Q: The target is a bacterial DUF2835 domain-containing protein, possibly just one domain of it: MQRFYFSLEITASEYLRYYRGAAARVVVRAQDGRSLSLPASNLRRFVAADGVRGRFRLTVDDDNRMVSLERDQT

The starting design is a 93-residue minibinder: SVDEAIALSAEERVVETRSPSDKAVFRSVVEYYGKNGSPSVKSFLRRLIMEANRAGALSAFEAIQFLNLLTPEDHGNVRFPGEDGEEEEAASN

Here is the predicted structure of the unmutated complex.
């Protein structure tokens, strides 16, 4: 299992642009400098009226499937 | 089909009036066809939601909430653009 940390600070209008394709994907940059592309559905519960904001911890398995995505306050 | 005619009628209300009750009707239509609609009806509704946002009838947040009702849960793999010949999209955090 592998963990990545990333931050998002985007408005709802910016986030909506990821829904232009049938398979909506969001590209983020992890703290280790790697770019990650994940399905927008993984972020659904974090979307608010002011967009998507915060620091997140992504845990993936050896096949790069999401195991968990959690807001990271530490 | 009858389902498509109903969806078109609900879309007209959202685009033309922007009232809260018309949004509630449109939400019910989206919920129904999200569960029961054909792929073509869902694609049509997705386009209407995007156009309603562009026209100012829906906020970005409202459009996202409607789109989530139509979009199936997709747990596709996390990808690393640029590492294995995958297409890369430039996006800022």
């Amino acid at each position: 299992m592998q963990r990545f940390y990333f931050s998002l600070e985007i408005t709802a209008s910016e986030y909506l642009r990821y829904y232009r394709g049938a398979a909506a994907r969001v590209v983020v940059r992890a703290q280790d400098g790697r770019s990650l592309s994940l399905p927008a559905s993984n972020l659904r519960r974090f979307v608010a009226a002011d967009g998507v904001r915060g620091r997140f911890r992504l845990t993936v398995d050896d096949d790069n499937r999401m195991v968990s995505l959690e807001r990271d306050q530490t | 089909s009858v389902d498509e005619a109903i969806a078109l009628s609900a879309e007209e209300r959202v685009v033309e009036t922007r009232s809260p009750s018309d949004k509630a009707v449109f939400r019910s239509v989206v919920e129904y066809y999200g569960k029961n609609g054909s792929p073509s009806v869902k694609s049509f509704l997705r386009r209407l939601i995007m156009e309603a946002n562009r026209a100012g009838a829906l906020s970005a947040f409202e459009a996202i909430q409607f789109l989530n009702l139509l979009t199936p849960e997709d747990h596709g793999n996390v990808r690393f653009p640029g590492e294995d010949g995958e297409e890369e999209e430039a996006a800022s955090n």

Where do they meet?

A: Binder helices 3 and 4 lie against a largely helical patch around target Y15, L16, Y19, R44 and V47. The binder's following loop runs along target strands bearing R25, R34 to S37, L58 and V60. All structures and binding outcomes here come from computation, and none has been measured. Each candidate is compared with the parent, meaning the best design so far.

Q: What does I64Y do?

A: It is predicted to bind more weakly. Binder I64, on helix 4, nestles among target A12, Y15, L16, Y19 and V47. Tyrosine reaches target R44 but gives up A12 and L16, suggesting that the ring fits this hydrophobic patch less well.

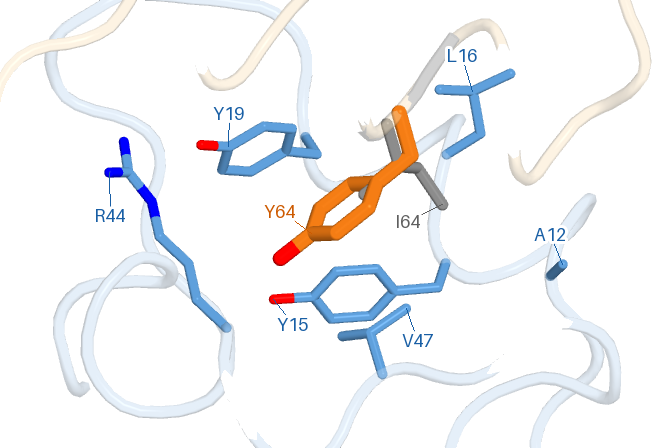
I64Y among target Y15, L16, Y19 and V47, with the old side chain gray, the new one orange and target residues blue. These views use one predicted model apiece and draw its polar contacts as dashes; a bond that most other predictions lack is treated as absent in the text.

Q: And E73L/E83L, in the loop?

A: The pair is predicted to be neutral, so the parent stays. Binder position 73 only grazes target R44 either way. L83 loses the salt bridge to target R34, while binder M50 gains contact with target R20. The bridge appears dispensable.

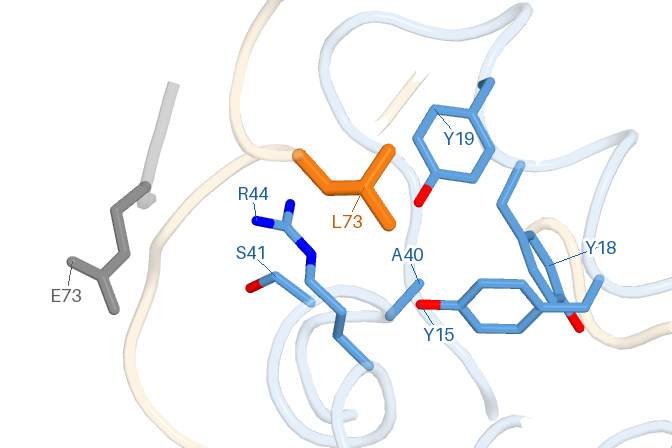
E73L near target S41 and R44, with the old binder laid onto the new pose.

Q: How about D74E/F80Y/E83D?

A: This candidate underperforms badly in silico. In the parent's loop, the D74 backbone hydrogen-bonds to target S41, F80 rests against target F4, R34, L36 and N64, and E83 pairs with R34. The candidate has no reliable placement, so contacts cannot explain why these conservative edits cost so much.

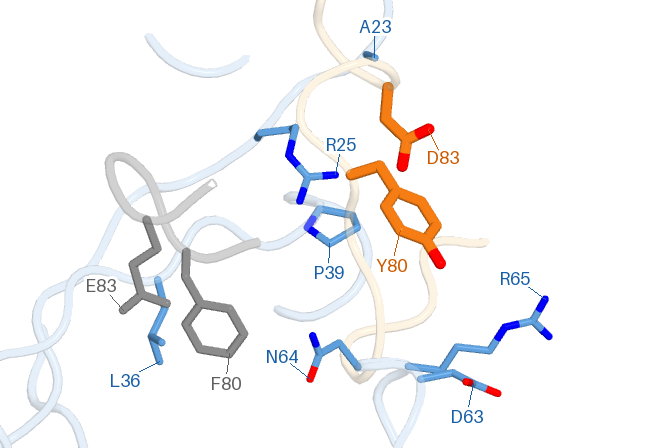
F80Y/E83D laid onto the parent's pose, with target R25, L36 and N64.

Q: What happens with N53Y/E83W?

A: It is predicted to be severely damaging. Large aromatics replace binder N53, which touches target L16 from helix 3, and E83, the partner of target R34. Their bulk may be hard to accommodate, but the binding geometry is uncertain and neither edit is isolated.

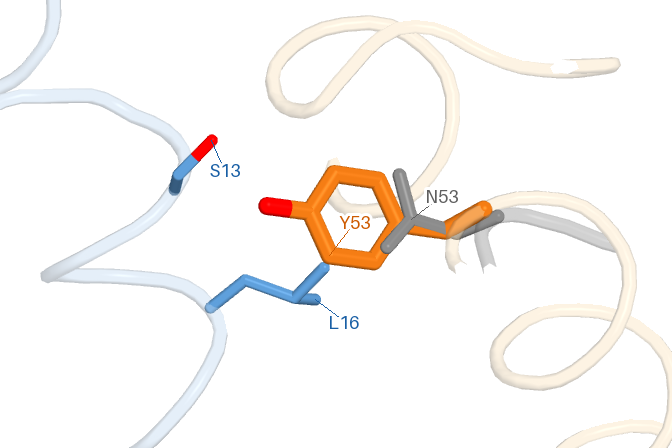
N53Y laid onto the parent's pose, beside target S13 and L16.

Q: And I64V/P81Y/E83Q?

A: The combination is predicted to be deleterious. The smaller V64 no longer reaches target A12 or Y19. Binder Y81 gains a backbone hydrogen bond with target S35 but leaves L36, and Q83 drops the salt bridge. Thinner hydrophobic packing is a plausible cause.

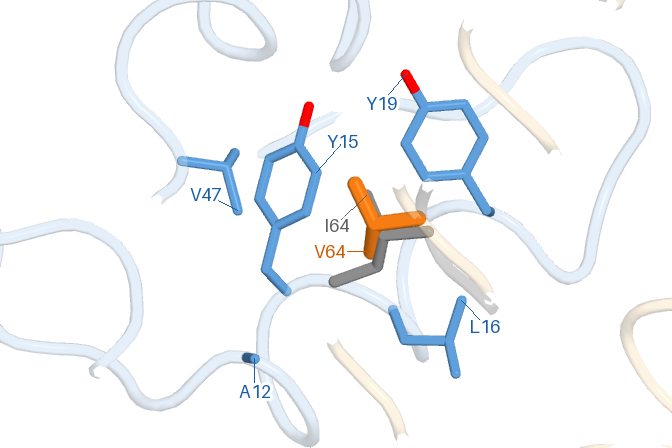
I64V with target A12, Y15, L16, Y19 and V47.

Q: What about F80D alone?

A: It is predicted to bind far more weakly. Binder F80 covers a partly hydrophobic surface including target F4 and L36. No dependable pose emerges with aspartate, but trading the ring for a small charged group probably removes packing and makes burial costly.

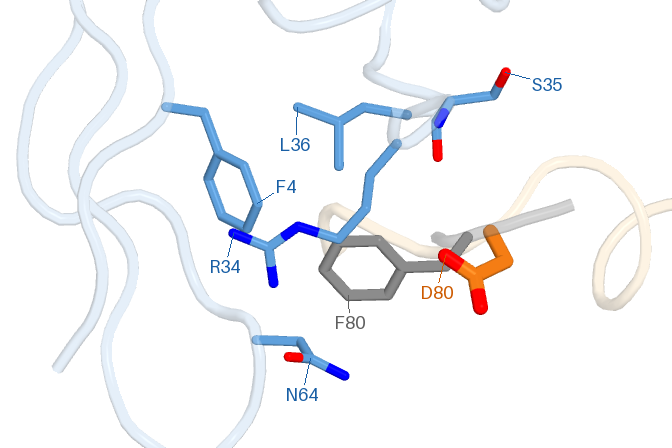
F80D with target F4, R34, L36 and N64.

Q: How does N93S fare?

A: It is predicted to be tolerated, with no real gain. The binder's terminal N93 touches target V28 and R29 and hydrogen-bonds to the R29 backbone. Serine keeps no lasting contact, so that attachment probably contributes little.

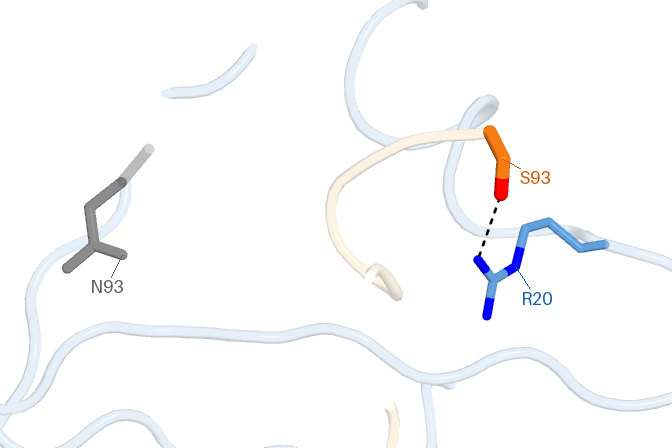
N93S with target R20, the old binder laid onto the new pose.

Q: What comes of F61L/I64L/R79K?

A: It underperforms the parent in silico. Binder F61 lies across target V47, A48 and A49, I64 fills the neighbouring patch, and R79 rests on target R25. Leucines may match the helical surface less closely, though the candidate cannot be placed reliably enough to tell.

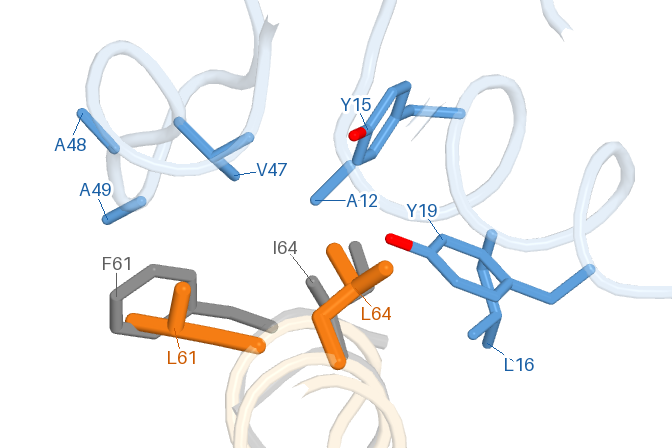
F61L/I64L with target Y15, L16, V47, A48 and A49.

Q: And V78N/R79K?

A: This pair is predicted to bind more weakly. Binder V78 contacts target L58 and V60, while the backbones of V78 and R79 hydrogen-bond to those of target N64 and S37. The new arrangement is uncertain. Polar asparagine may suit those hydrophobic neighbours poorly, but R79K could also contribute.

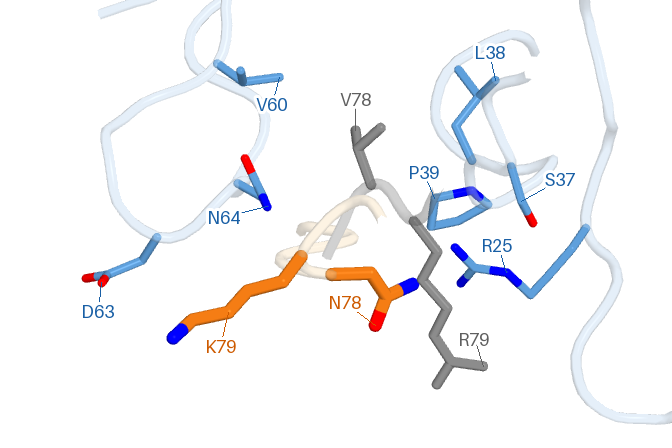
V78N/R79K laid onto the parent's pose, near target R25, S37, V60 and N64.

Q: What does F80Y do by itself?

A: It is predicted to be neutral and is not kept. Tyrosine retains packing against target F4, L36 and N64 and adds a hydrogen bond to N64, while binder positions 80 and 83 both lose target R34. Either ring seems to serve, so F80Y alone does not explain D74E/F80Y/E83D.

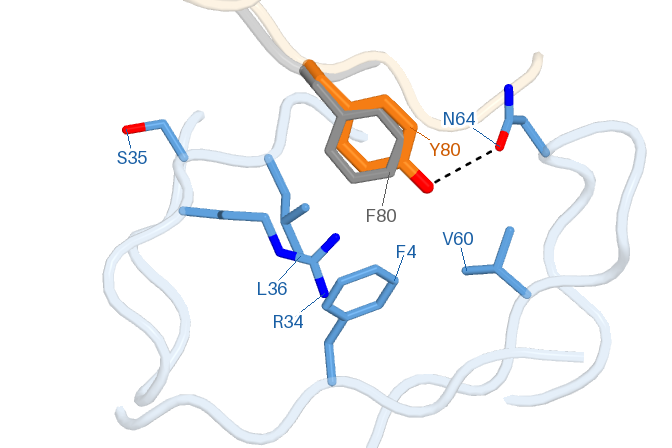
F80Y beside target F4, R34, L36 and N64.

Q: How about R79Y/N93E?

A: These edits are predicted to be tolerated, without displacing the parent. Binder Y79 removes a positive charge next to target R25 and preserves the backbone bond to target S37, while E93 lets go of the target. That backbone pairing may matter more than the charge.

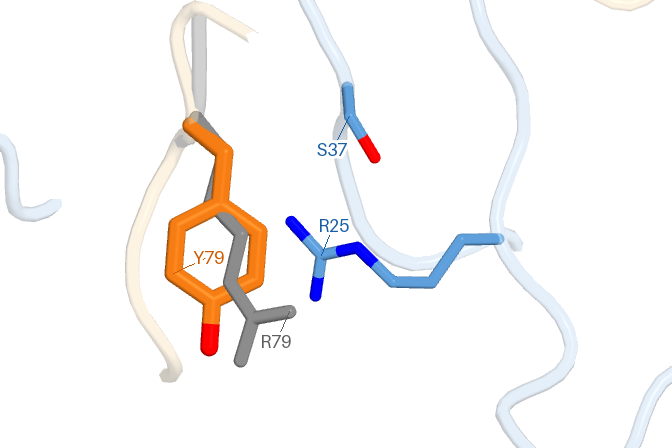
R79Y next to target R25 and S37.

Q: And F61G/N68F/F80D?

A: It is predicted to be strongly deleterious. The edits remove two packing rings and the binder N68 amide, which hydrogen-bonds to target Y19 and R44. Glycine may also loosen helix 4. No trustworthy pose is available, and F80D already causes a large drop alone, so the other edits cannot be judged.

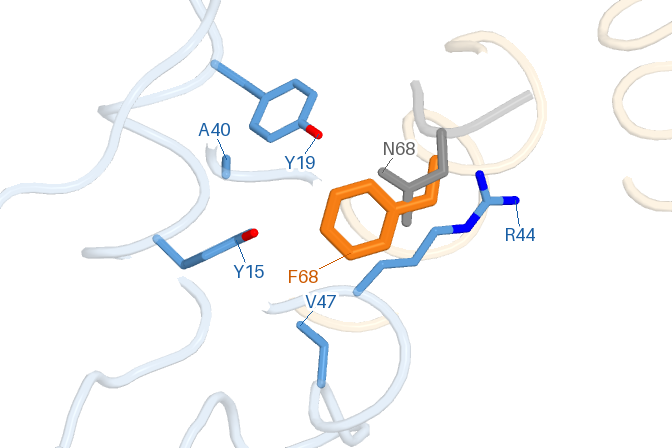
N68F among target Y15, Y19, R44 and V47.

Q: What does M50F do?

A: It is predicted to bind more tightly and becomes the parent. On helix 3, methionine touches only target L16, whereas phenylalanine spans L16, Y19 and R20. Binder R46 also gains a hydrogen bond to the target Y19 backbone, though binder N53 loses L16. The broad ring probably covers this helix more fully.

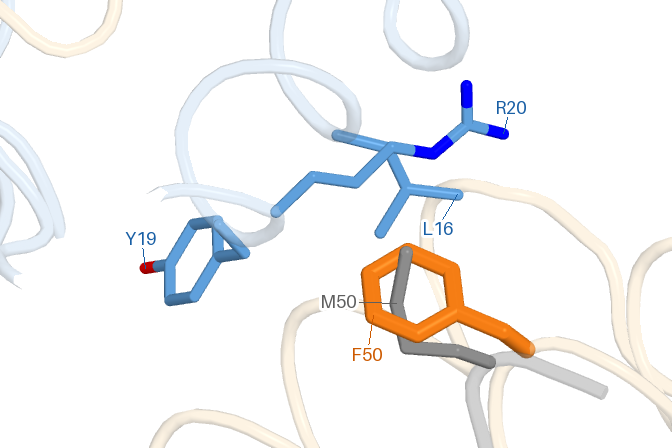
M50F against target L16, Y19 and R20.

Q: What about F61Y/H75D?

A: The pair is predicted to be beneficial, and both edits carry forward. Binder Y61 keeps the contacts with target V47, A48 and A49, while D75 loses a glancing touch on target R65. Binder E73 gains a salt bridge to target R44, which may help, but the edited residues' own contacts do not explain the gain.

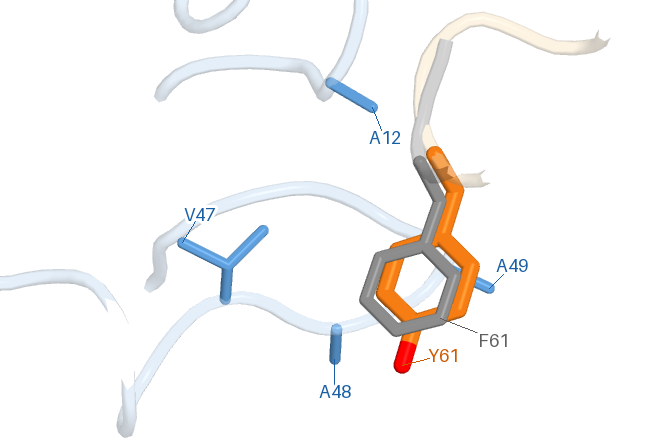
F61Y with target A12, V47, A48 and A49.

Q: And R46P/D74L?

A: This candidate is predicted to be damaging. Binder P46 loses the hydrogen bond to target Y19, and proline may distort helix 3. Binder L74 trades a backbone bond with target S41 for contact with P39, and the E73 salt bridge disappears. Either edit could be responsible.

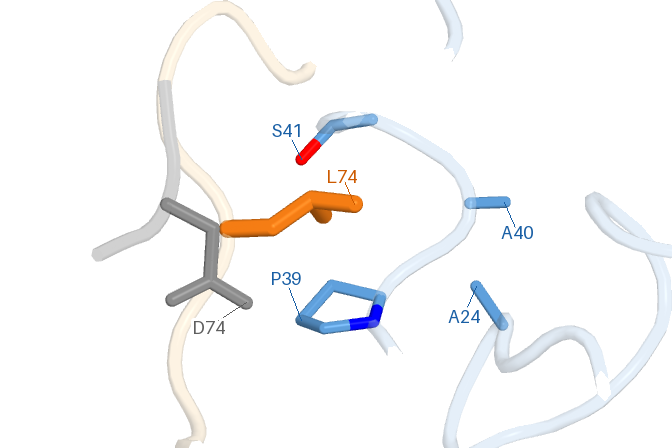
D74L near target P39, A40 and S41.

Q: How does L67Y/E89F fare?

A: It is predicted to bind much more weakly. On helix 4, Y67 adds target L16 to its Y19 contact, but binder F50 loses both. In the tail, F89 merely brushes target R25. The tyrosine seems to crowd F50 off its patch.

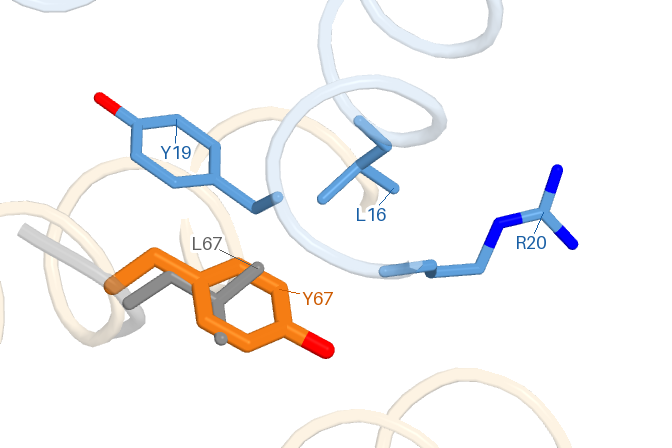
L67Y beside target L16, Y19 and R20.

Q: What happens with L67I/N68H/T71V?

A: It outperforms the parent in silico and takes its place. Binder I67 stays on target Y19. H68 hydrogen-bonds to target Y15 and Y19, packs against both and R44, and now bonds to R44 through its backbone. Binder V71 keeps its backbone bond to R44 and adds contact with Y19, which binder I64 loses. Closer enclosure of the target tyrosines may explain the gain, though the edits share the credit.

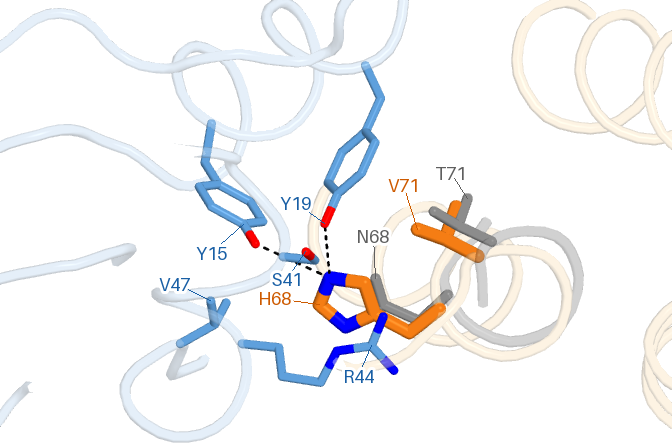
N68H/T71V with target Y15, Y19 and R44.

Q: And N77T/V78M/S92A?

A: The set is predicted to be neutral and is not adopted. Binder T77 adds contact with target R65, and M78 extends to target F4, L36 and N64, but binder F80 loses N64. Binder A92 only skims the surface. The extra contacts may simply redistribute packing.

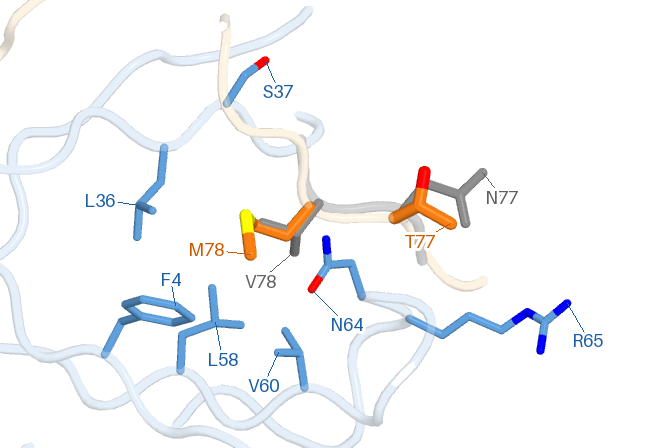
N77T/V78M with target F4, L36, L58, V60, N64 and R65.

Q: Which design comes out best overall?

A: The one carrying M50F/F61Y/L67I/N68H/T71V/H75D. It is predicted to bind far more tightly than the start, with a confidently modelled interface.

Its sequence is: SVDEAIALSAEERVVETRSPSDKAVFRSVVEYYGKNGSPSVKSFLRRLIFEANRAGALSAYEAIQFIHLLVPEDDGNVRFPGEDGEEEEAASN

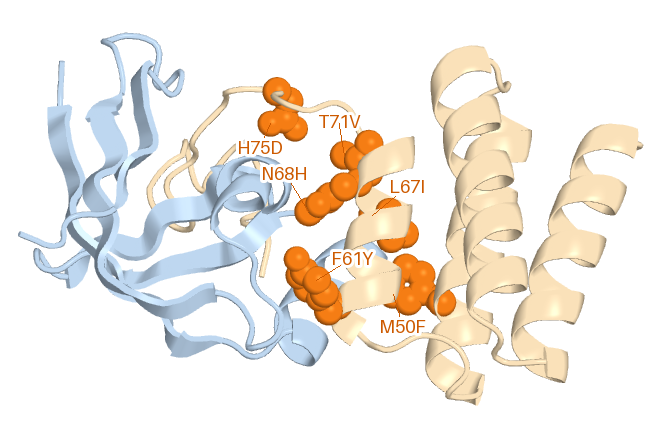
The whole final complex, with the target pale blue, the binder pale orange and side chains that differ from the start as orange spheres.

Q: What does this target want from a binder?

A: On the helical patch, the predictions favor closely fitted hydrophobic cover: phenylalanine at binder position 50 over target L16, Y19 and R20, isoleucine at 64, and an aromatic ring at 61 over target V47 to A49. They also favor binder I67, H68 and V71 as a group, combining packing and hydrogen bonds around target Y15, Y19 and R44.

Along the strands, they favor a loop with backbone bonds to target S37 and N64, a hydrophobic residue at binder position 78, and phenylalanine or tyrosine at 80. The binder's E83 salt bridge and terminal residue appear to matter little.

The clearest things to avoid are aspartate at binder position 80 and tyrosine at 64. Combined edits also suggest caution with a bulky ring at 67 beside F50, a polar residue at 78, and proline within helix 3.